Editing a minibinder against a BON domain-containing protein

Our target was a BON domain-containing protein from Burkholderiales.

Target sequence: MTNPLLTPCHLATTGMPAAHRKPRRLALATASLLAGLWASTAAAAAPALLVNPFHDPFEPATQGLAGCPVPSPPTYTQAQMQEVEHHRVEQGNSCYIAGKCRLSNSFFYDRGIADALLPRLRADPQLRDTSLWLLVQGRFVQLFGCVARREQVVHLEAVAHATPDVEAILSNVLVGTHGKPPYPTAAAVTARP

Starting binder sequence: MIRINLEMKREEDGSFRIKLEDFFEDGRIISMRSRDGISRVLWFFKNYLLQNGGDDFSEDEIRELIERIKEELEEMMEELKDPNSVSEVSITA

This is the structural model for those sequences.
Amino acid sequence: MTNPLLTPCHLATTGMPAAHRKPRRLALATASLLAGLWASTAAAAAPALLVNPFHDPFEPATQGLAGCPVPSPPTYTQAQMQEVEHHRVEQGNSCYIAGKCRLSNSFFYDRGIADALLPRLRADPQLRDTSLWLLVQGRFVQLFGCVARREQVVHLEAVAHATPDVEAILSNVLVGTHGKPPYPTAAAVTARP
Amino acid sequence: MIRINLEMKREEDGSFRIKLEDFFEDGRIISMRSRDGISRVLWFFKNYLLQNGGDDFSEDEIRELIERIKEELEEMMEELKDPNSVSEVSITA
């Protein structure tokens, strides 16, 4: 996470209108999946990105479409990690305090959600021609990757929705394997020093 | 051009399901399905766009889009009184 969010948020890009932020930011204060916090420093001094420091489940589910751009795991600067850590405690506890969760923090569900959902996605014949990666944070399921047809999104969301303890599902996909994906890719993140 | 399709269904137990789909024209799909909690849906989309929409949207454009989505979802919640009723609206940005 590049942002102090209770859910992963560093994972996609944007569409329109012509009034866009220019790609030639010298300096961006916010690193995206991650940007510009260190514009005034020499290139060798750029802060290191921490890769998935909270150990949220991030795993491939299906691999049926060759050439699908590989999503980046969540990354943070040290400062971003410290902010997100605070928010994960507060937001994670809110579900329990509201009486909506059995466990005291919603992030405690995430491994169990991933363990239940991954086999369902992997065994589903309607998803054999997809290439999907799963990220689970605070009972939010995020799916990244590629589908062969738009209708597969409705289906994969139904599968995730039926999985115990899932609160919400966010799908971030390309149809096909070409074009700019709606999520940060591992290649783009590593090219950013 | 972005077309956002919002769909809301009132469940038999009185809760709502919210779906957002077709955020971009170029074969990119961003879709969300939530059991309830309009504010978590809005917060998630806002942060998603701030992290991933920076090349295509300014921060002000994102704020305006999220406010439009909020208004539409609130209106849909007030319209959907009967169990299993569904409402759908399309927003172009």

Every structure and binding outcome here came from computation, and none was measured.

Round one made the edits Arg17Tyr/Ile30Gln/Asp55Leu, and the predicted complex weakened greatly relative to the template, our best design so far, which was then the starting binder. Arg17 had hydrogen-bonded to target His161, Ile30 had rested on target Pro182, and Asp55 had formed a salt bridge with target Lys180. The variant could not be placed reliably, so we cannot say what became of those contacts or which edit mattered.

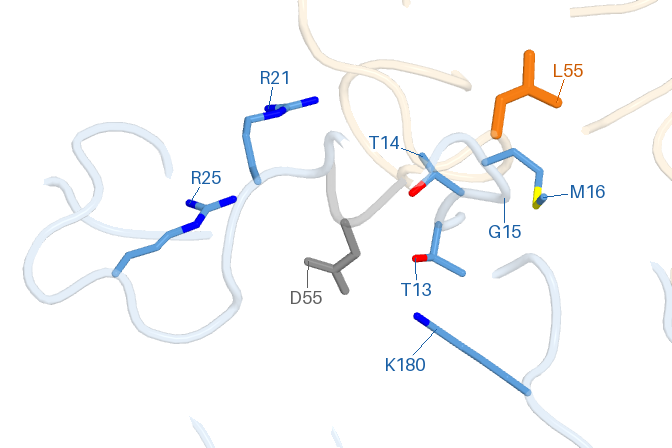
Asp55Leu, with the variant laid onto the template's pose, showing the old side chain in gray, the new one in orange, and target residues including Arg21, Arg25 and Lys180 in blue. Throughout, dashed lines are the polar contacts of just the one model drawn; the discussion ignores those that don't recur across predictions.

In round two, the predicted effect of Arg28Lys/Arg35Ile/Gly54Ala on binding, judged against the template, was a reduction. The binder shifted, and where Arg28 had lain along target Lys180, Pro181 and Pro182, lysine only grazed Pro182. Ile35, whose side chain cannot hydrogen-bond, kept none of the arginine's bonds to target His161, Val166 and Glu167. Position 54 had no lasting contact either way.

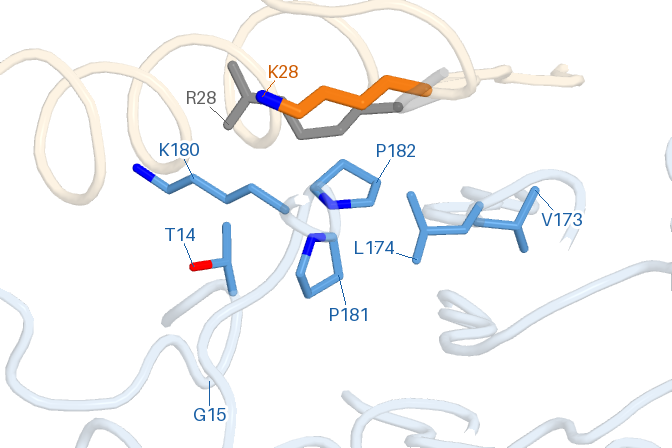
Arg28Lys beside target Lys180, Pro181 and Pro182.

Round three's Arg28Gln/Asp36Leu mutant was expected to bind more avidly than the template. Arg28, on the binder's third strand, had held a positive charge near target Lys180. Neutral glutamine hydrogen-bonded to that lysine's backbone and stayed against target Pro182. In the loop after the strand, Leu36 leaned on target Glu167, where aspartate had made no stable contact. Both edits may have eased repulsion between like charges. The pose also moved, pairing binder Glu21 with target Arg150 and binder Phe23 with target Pro182, while binder Arg35 gave up contacts. This became the template.

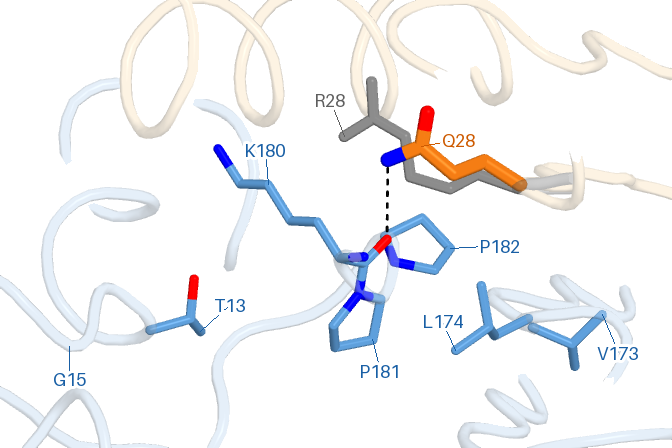
Arg28Gln beside target Lys180, Pro181 and Pro182.

Owing to Glu21Gln/Asp26Ser/Arg33Lys in round four, the modelled complex weakened sharply. The binder took a different pose, in which Gln21 lacked the salt bridge to target Arg150, and loop residue 26 moved from the edge of that arginine to target Pro182. Lys33 still met target His161, but its backbone bonded to target Glu167 instead of Ile169, suggesting that the pairing of binder and target strands had slipped.

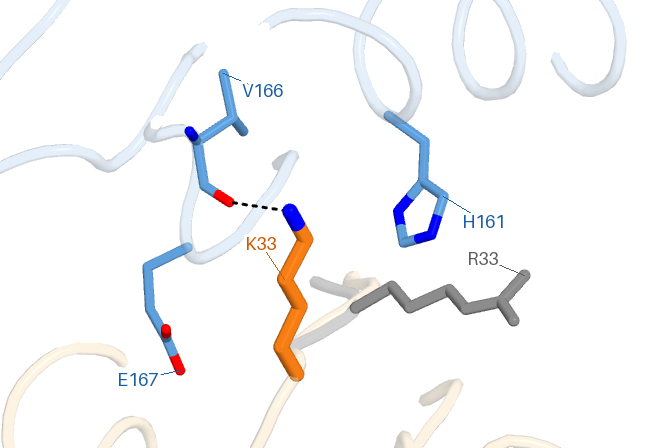
Arg33Lys with target His161, Val166 and Glu167, the old binder laid onto the new pose.

For round five, the computed effect of Glu25Pro/Arg33Lys was a large reduction in binding. Glu25, in a binder loop, had touched target Gly179 and Lys180 and hydrogen-bonded to the latter's backbone. Proline, which is rigid and has no backbone hydrogen to donate, kept none of this. Lys33 lost target His161 and Ile169 and merely brushed Glu167, and the shifted binder also lost its Glu21 bridge to target Arg150.

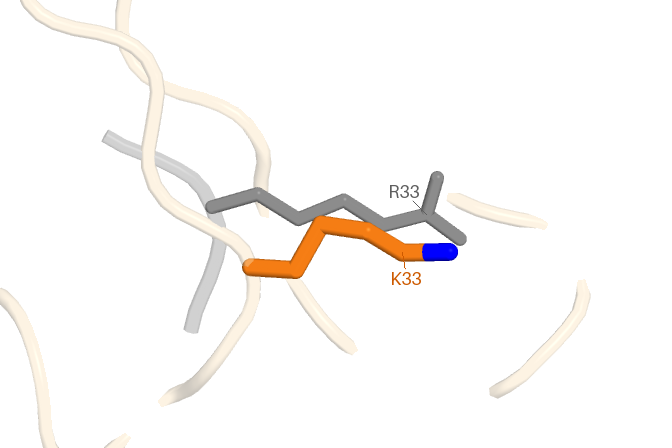
Arg33Lys, the old binder laid onto the new pose, with no target residue near enough to draw.

Round six's Phe23Asn mutant was predicted to bind far less avidly than the template. The phenylalanine, on the second strand, had sat against target Pro182, whereas asparagine found no steady partner. As the pose moved, binder Asp22 lost its salt bridge to target Arg150 and binder Glu25 its bond to target Lys180, although binder Arg35 recovered earlier contacts. With a lone edit the cause is clear, and I would infer that the ring supplied packing that a small polar group could not.

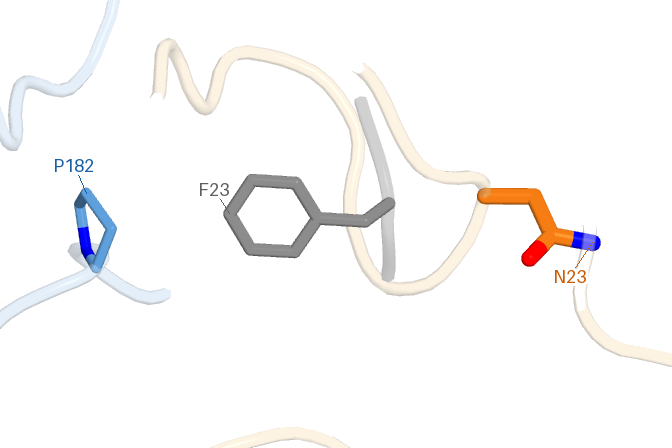
Phe23Asn beside target Pro182.

With Met32Ile/Arg33Lys in round seven, the predicted complex became much weaker. The binder shifted, and residue 32, on the third strand, traded target Phe140 for Leu170. Lys33 preserved the contact with target His161 and the backbone bond to target Ile169. Branched isoleucine may fit less readily than flexible methionine, but the contacts do not explain so large a loss.

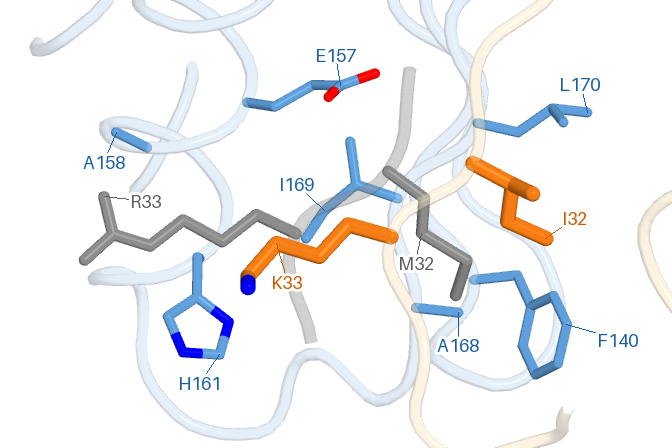
Met32Ile/Arg33Lys among target Phe140, His161, Ile169 and Leu170.

In round eight, the effect of Phe44Val on predicted binding was about neutral. From the binder's first helix, Phe44 had reached target Phe140, Gln142 and Leu170, while valine reached only Leu170. A smaller hydrophobic side chain apparently sufficed, but the edit was not carried forward.

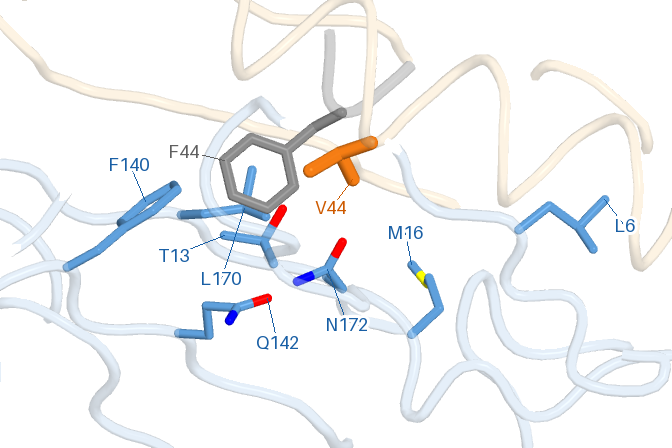
Phe44Val facing target Phe140, Gln142 and Leu170.

The Trp43Tyr/Phe44Ile mutant of round nine was expected to bind much less avidly than the template. Trp43 had lain against Pro4, Thr7 and His10 near the target's amino terminus, and the smaller tyrosine held none of them. Ile44 only skimmed target Leu170. The binder shifted and lost contacts at its own Asp22, Phe23 and Glu25 too, so shrinking these helix neighbours together may have unsettled this template's pose.

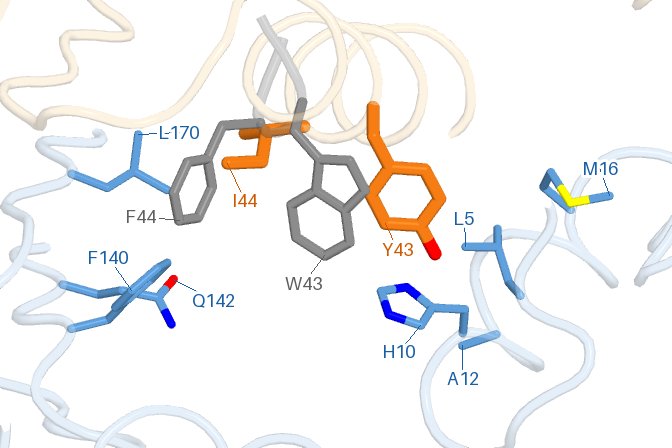
Trp43Tyr/Phe44Ile with target His10, Phe140, Gln142 and Leu170.

After Glu21Gln/Asp22Thr/Tyr48Ile in round ten, the modelled complex held about as well as before. Removing the second-strand acids removed their salt bridges to target Arg150, and Ile48 lost the tyrosine's contact with target Pro182. However, binder Phe23 moved from that proline onto target Arg150. Aromatic rings sit well against arginine, so this may have compensated. The template stayed as it was.

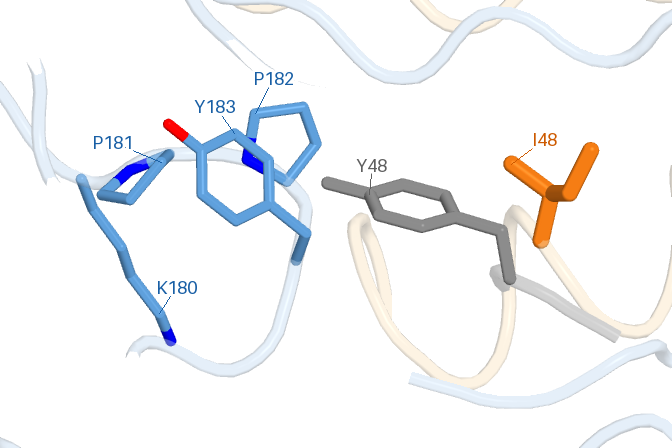
Tyr48Ile near target Lys180, Pro181, Pro182 and Tyr183.

In round eleven, the predicted effect of Arg17Thr/Lys19Arg/Trp43Tyr was an improvement in binding. On the second strand, Lys19 had lacked a stable partner, but arginine, with its longer reach, formed a salt bridge to Glu157 on the target's helix. Thr17 gave up target Val154 and just reached His161, while Tyr43 let go of the target's amino-terminal stretch. In the shifted pose, binder Phe23 lay on target Arg150 and binder Arg33 on target Glu157. The new bridge is a plausible reason, though it was never tested alone. All three edits entered the template.

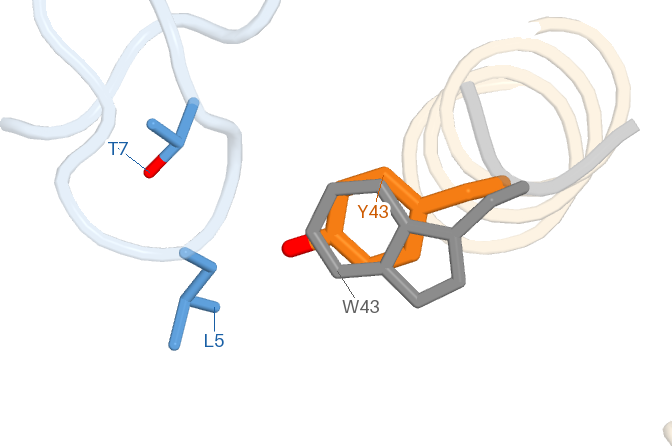
Trp43Tyr with target Leu5 and Thr7, the old binder laid onto the new pose.

Round twelve's Met32Gln/Arg35Met/Tyr48Phe mutant was computed to bind far less avidly than this template. Residue 32 still touched target Leu170, but now offered it a polar amide, probably a poorer match. Met35 only brushed target His161 and Glu167, where arginine had rested on the histidine, and residue 48 had no regular partner before or after. The pose moved, and we cannot divide the loss among the edits.

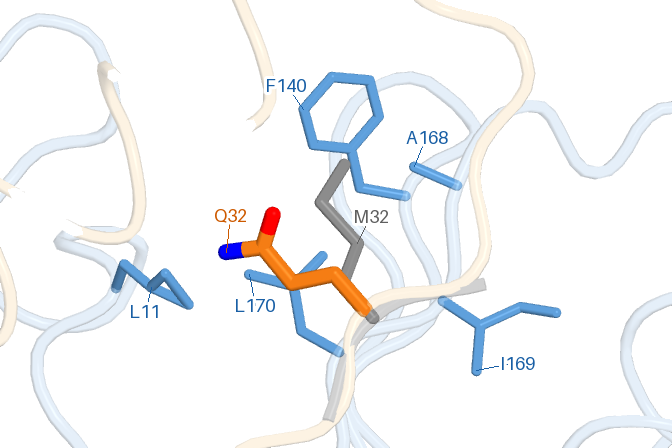
Met32Gln near target Phe140, Ala168, Ile169 and Leu170.

With Gly54Gln in round thirteen, the predicted complex stayed about as strong as before. Neither residue at this loop position engaged the target steadily, so the added side chain seemingly had little to offer. The template kept glycine.

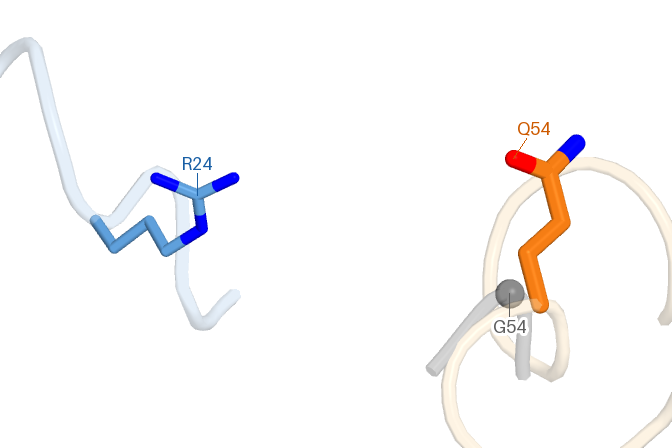
Gly54Gln with target Arg24.

In round fourteen, the computed effect of Ser31Ala on binding was an improvement. Serine, in the middle of the third strand, had hydrogen-bonded to target Glu157. Alanine gave that up but kept the backbone bond to target Ser171. Meanwhile binder Arg19 settled against Glu157, and binder Tyr43 reached target Leu6. Perhaps the hydroxyl had been crowding the arginine's approach to the glutamate, a reminder that a hydrogen bond is not always a net gain. Ala31 joined the template.

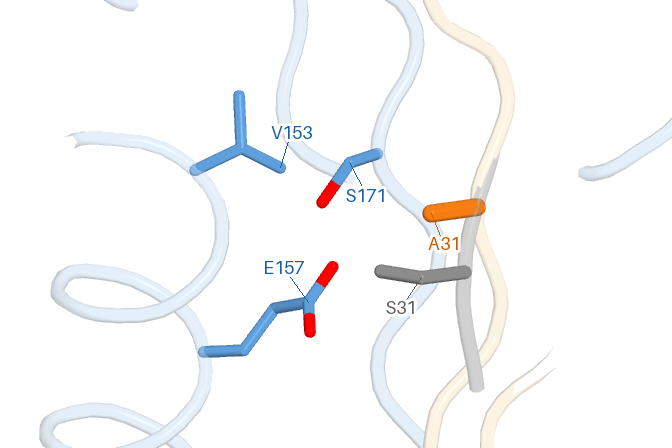
Ser31Ala beside target Val153, Glu157 and Ser171.

Round fifteen's Arg33Lys mutant was expected to bind much as the template did. Lysine retained the positive charge, the contact with target Glu157 and the backbone bond to target Ile169. It also touched target His161, while binder Tyr43 lost target Leu6. This hints that the accompanying edits drove the losses in rounds four, five and seven, although the template was different then. Arginine stayed.

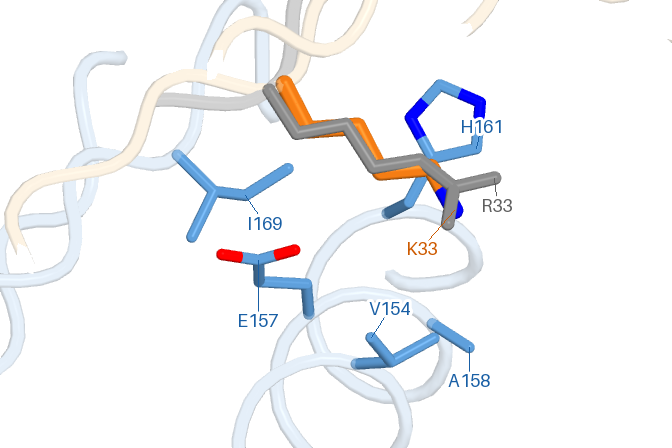
Arg33Lys beside target Glu157, His161 and Ile169.

Owing to Gln28Ser/Phe44Tyr/Tyr48Phe in round sixteen, the modelled complex weakened. The shorter Ser28 kept target Pro182 but no longer reached Lys180. Tyr44 kept target Phe140 but lost Leu5 and Leu6, and Phe48 made only glancing contact with target Asn172. As the binder shifted, its Met32 also came off target Leu170, so thinner packing in several places may account for the result.

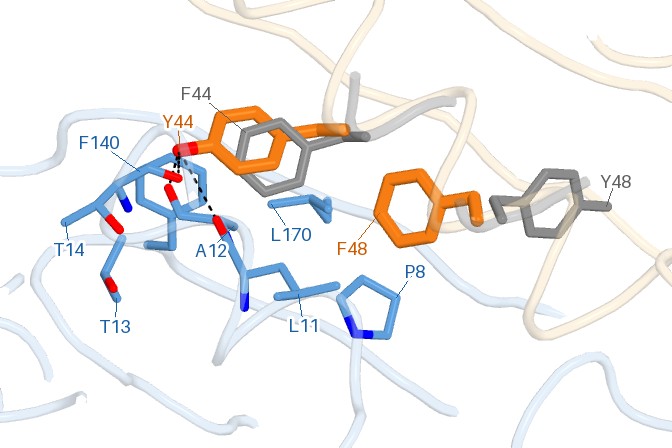
Phe44Tyr/Tyr48Phe with target Pro8, Leu11, Phe140 and Leu170.

In round seventeen, the predicted effect of Phe24Leu/Phe44Ile/Tyr48Met was an improvement over the template. Ile44 kept target Phe140 and exchanged Leu5 and Leu6 for Leu170. Flexible Met48 also reached Leu170, where tyrosine had had no steady partner, while residue 24 remained unengaged. The pose adjusted, letting binder Asn52 hydrogen-bond to target Asn172 and touch Pro182, although binder Arg40 lost its bridge to target Glu167. Better hydrophobic cover of target Leu170 is a reasonable explanation, but no edit was isolated. All three were kept.

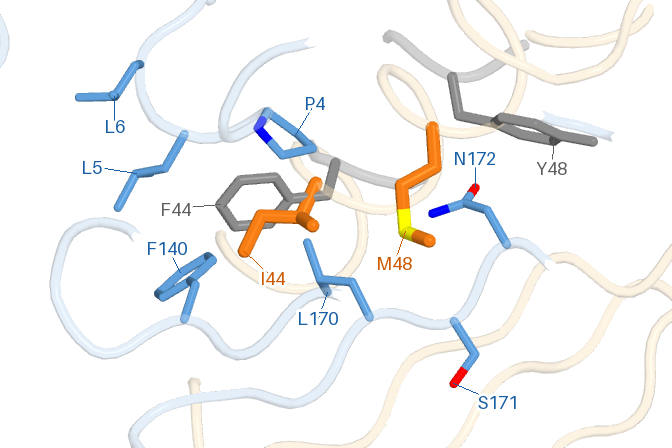
Phe44Ile/Tyr48Met facing target Phe140, Leu170 and Asn172.

That design was the best overall, predicted to bind far better than the start, and it carried Arg17Thr/Lys19Arg/Phe24Leu/Arg28Gln/Ser31Ala/Asp36Leu/Trp43Tyr/Phe44Ile/Tyr48Met.

Final binder sequence: MIRINLEMKREEDGSFTIRLEDFLEDGQIIAMRSRLGISRVLYIFKNMLLQNGGDDFSEDEIRELIERIKEELEEMMEELKDPNSVSEVSITA

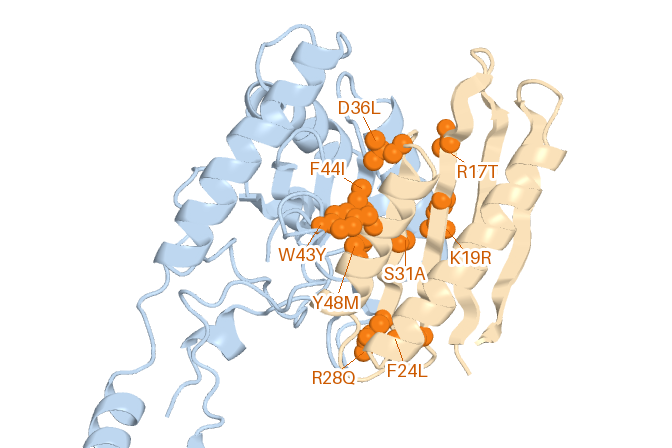
The whole final complex, with the target in pale blue, the binder in pale orange and the side chains that differ from the start as orange spheres.

So what did this target want? The predictions favored a binder whose third strand paired with the target backbone, joining binder residues 27, 29, 31 and 33 to target Val175, Val173, Ser171 and Ile169. Along that strand they favored neutral glutamine at 28 beside target Lys180, hydrophobic residues at 29, 30 and 32, small alanine at 31, and a long positive side chain at 33, with leucine following at 36. On the second strand, they favored arginine at 19 for target Glu157 and an aromatic ring at 23 for target Arg150, whose bridge to binder Glu21 appeared more dispensable. On the helix, they favored aliphatic side chains at 44 and 48 over target Phe140 and Leu170, with binder Asn52 bonding to target Asn172.

The clearest thing to avoid was a small polar residue in place of binder Phe23. The predictions also went against designs with proline at 25, serine at 28, or a replacement for Met32 or Arg35, though those edits always came with others. Treat such warnings as dependent on context, since Trp43Tyr and Phe44Ile fared badly together in one template, yet both ended up in the design the predictions favored most.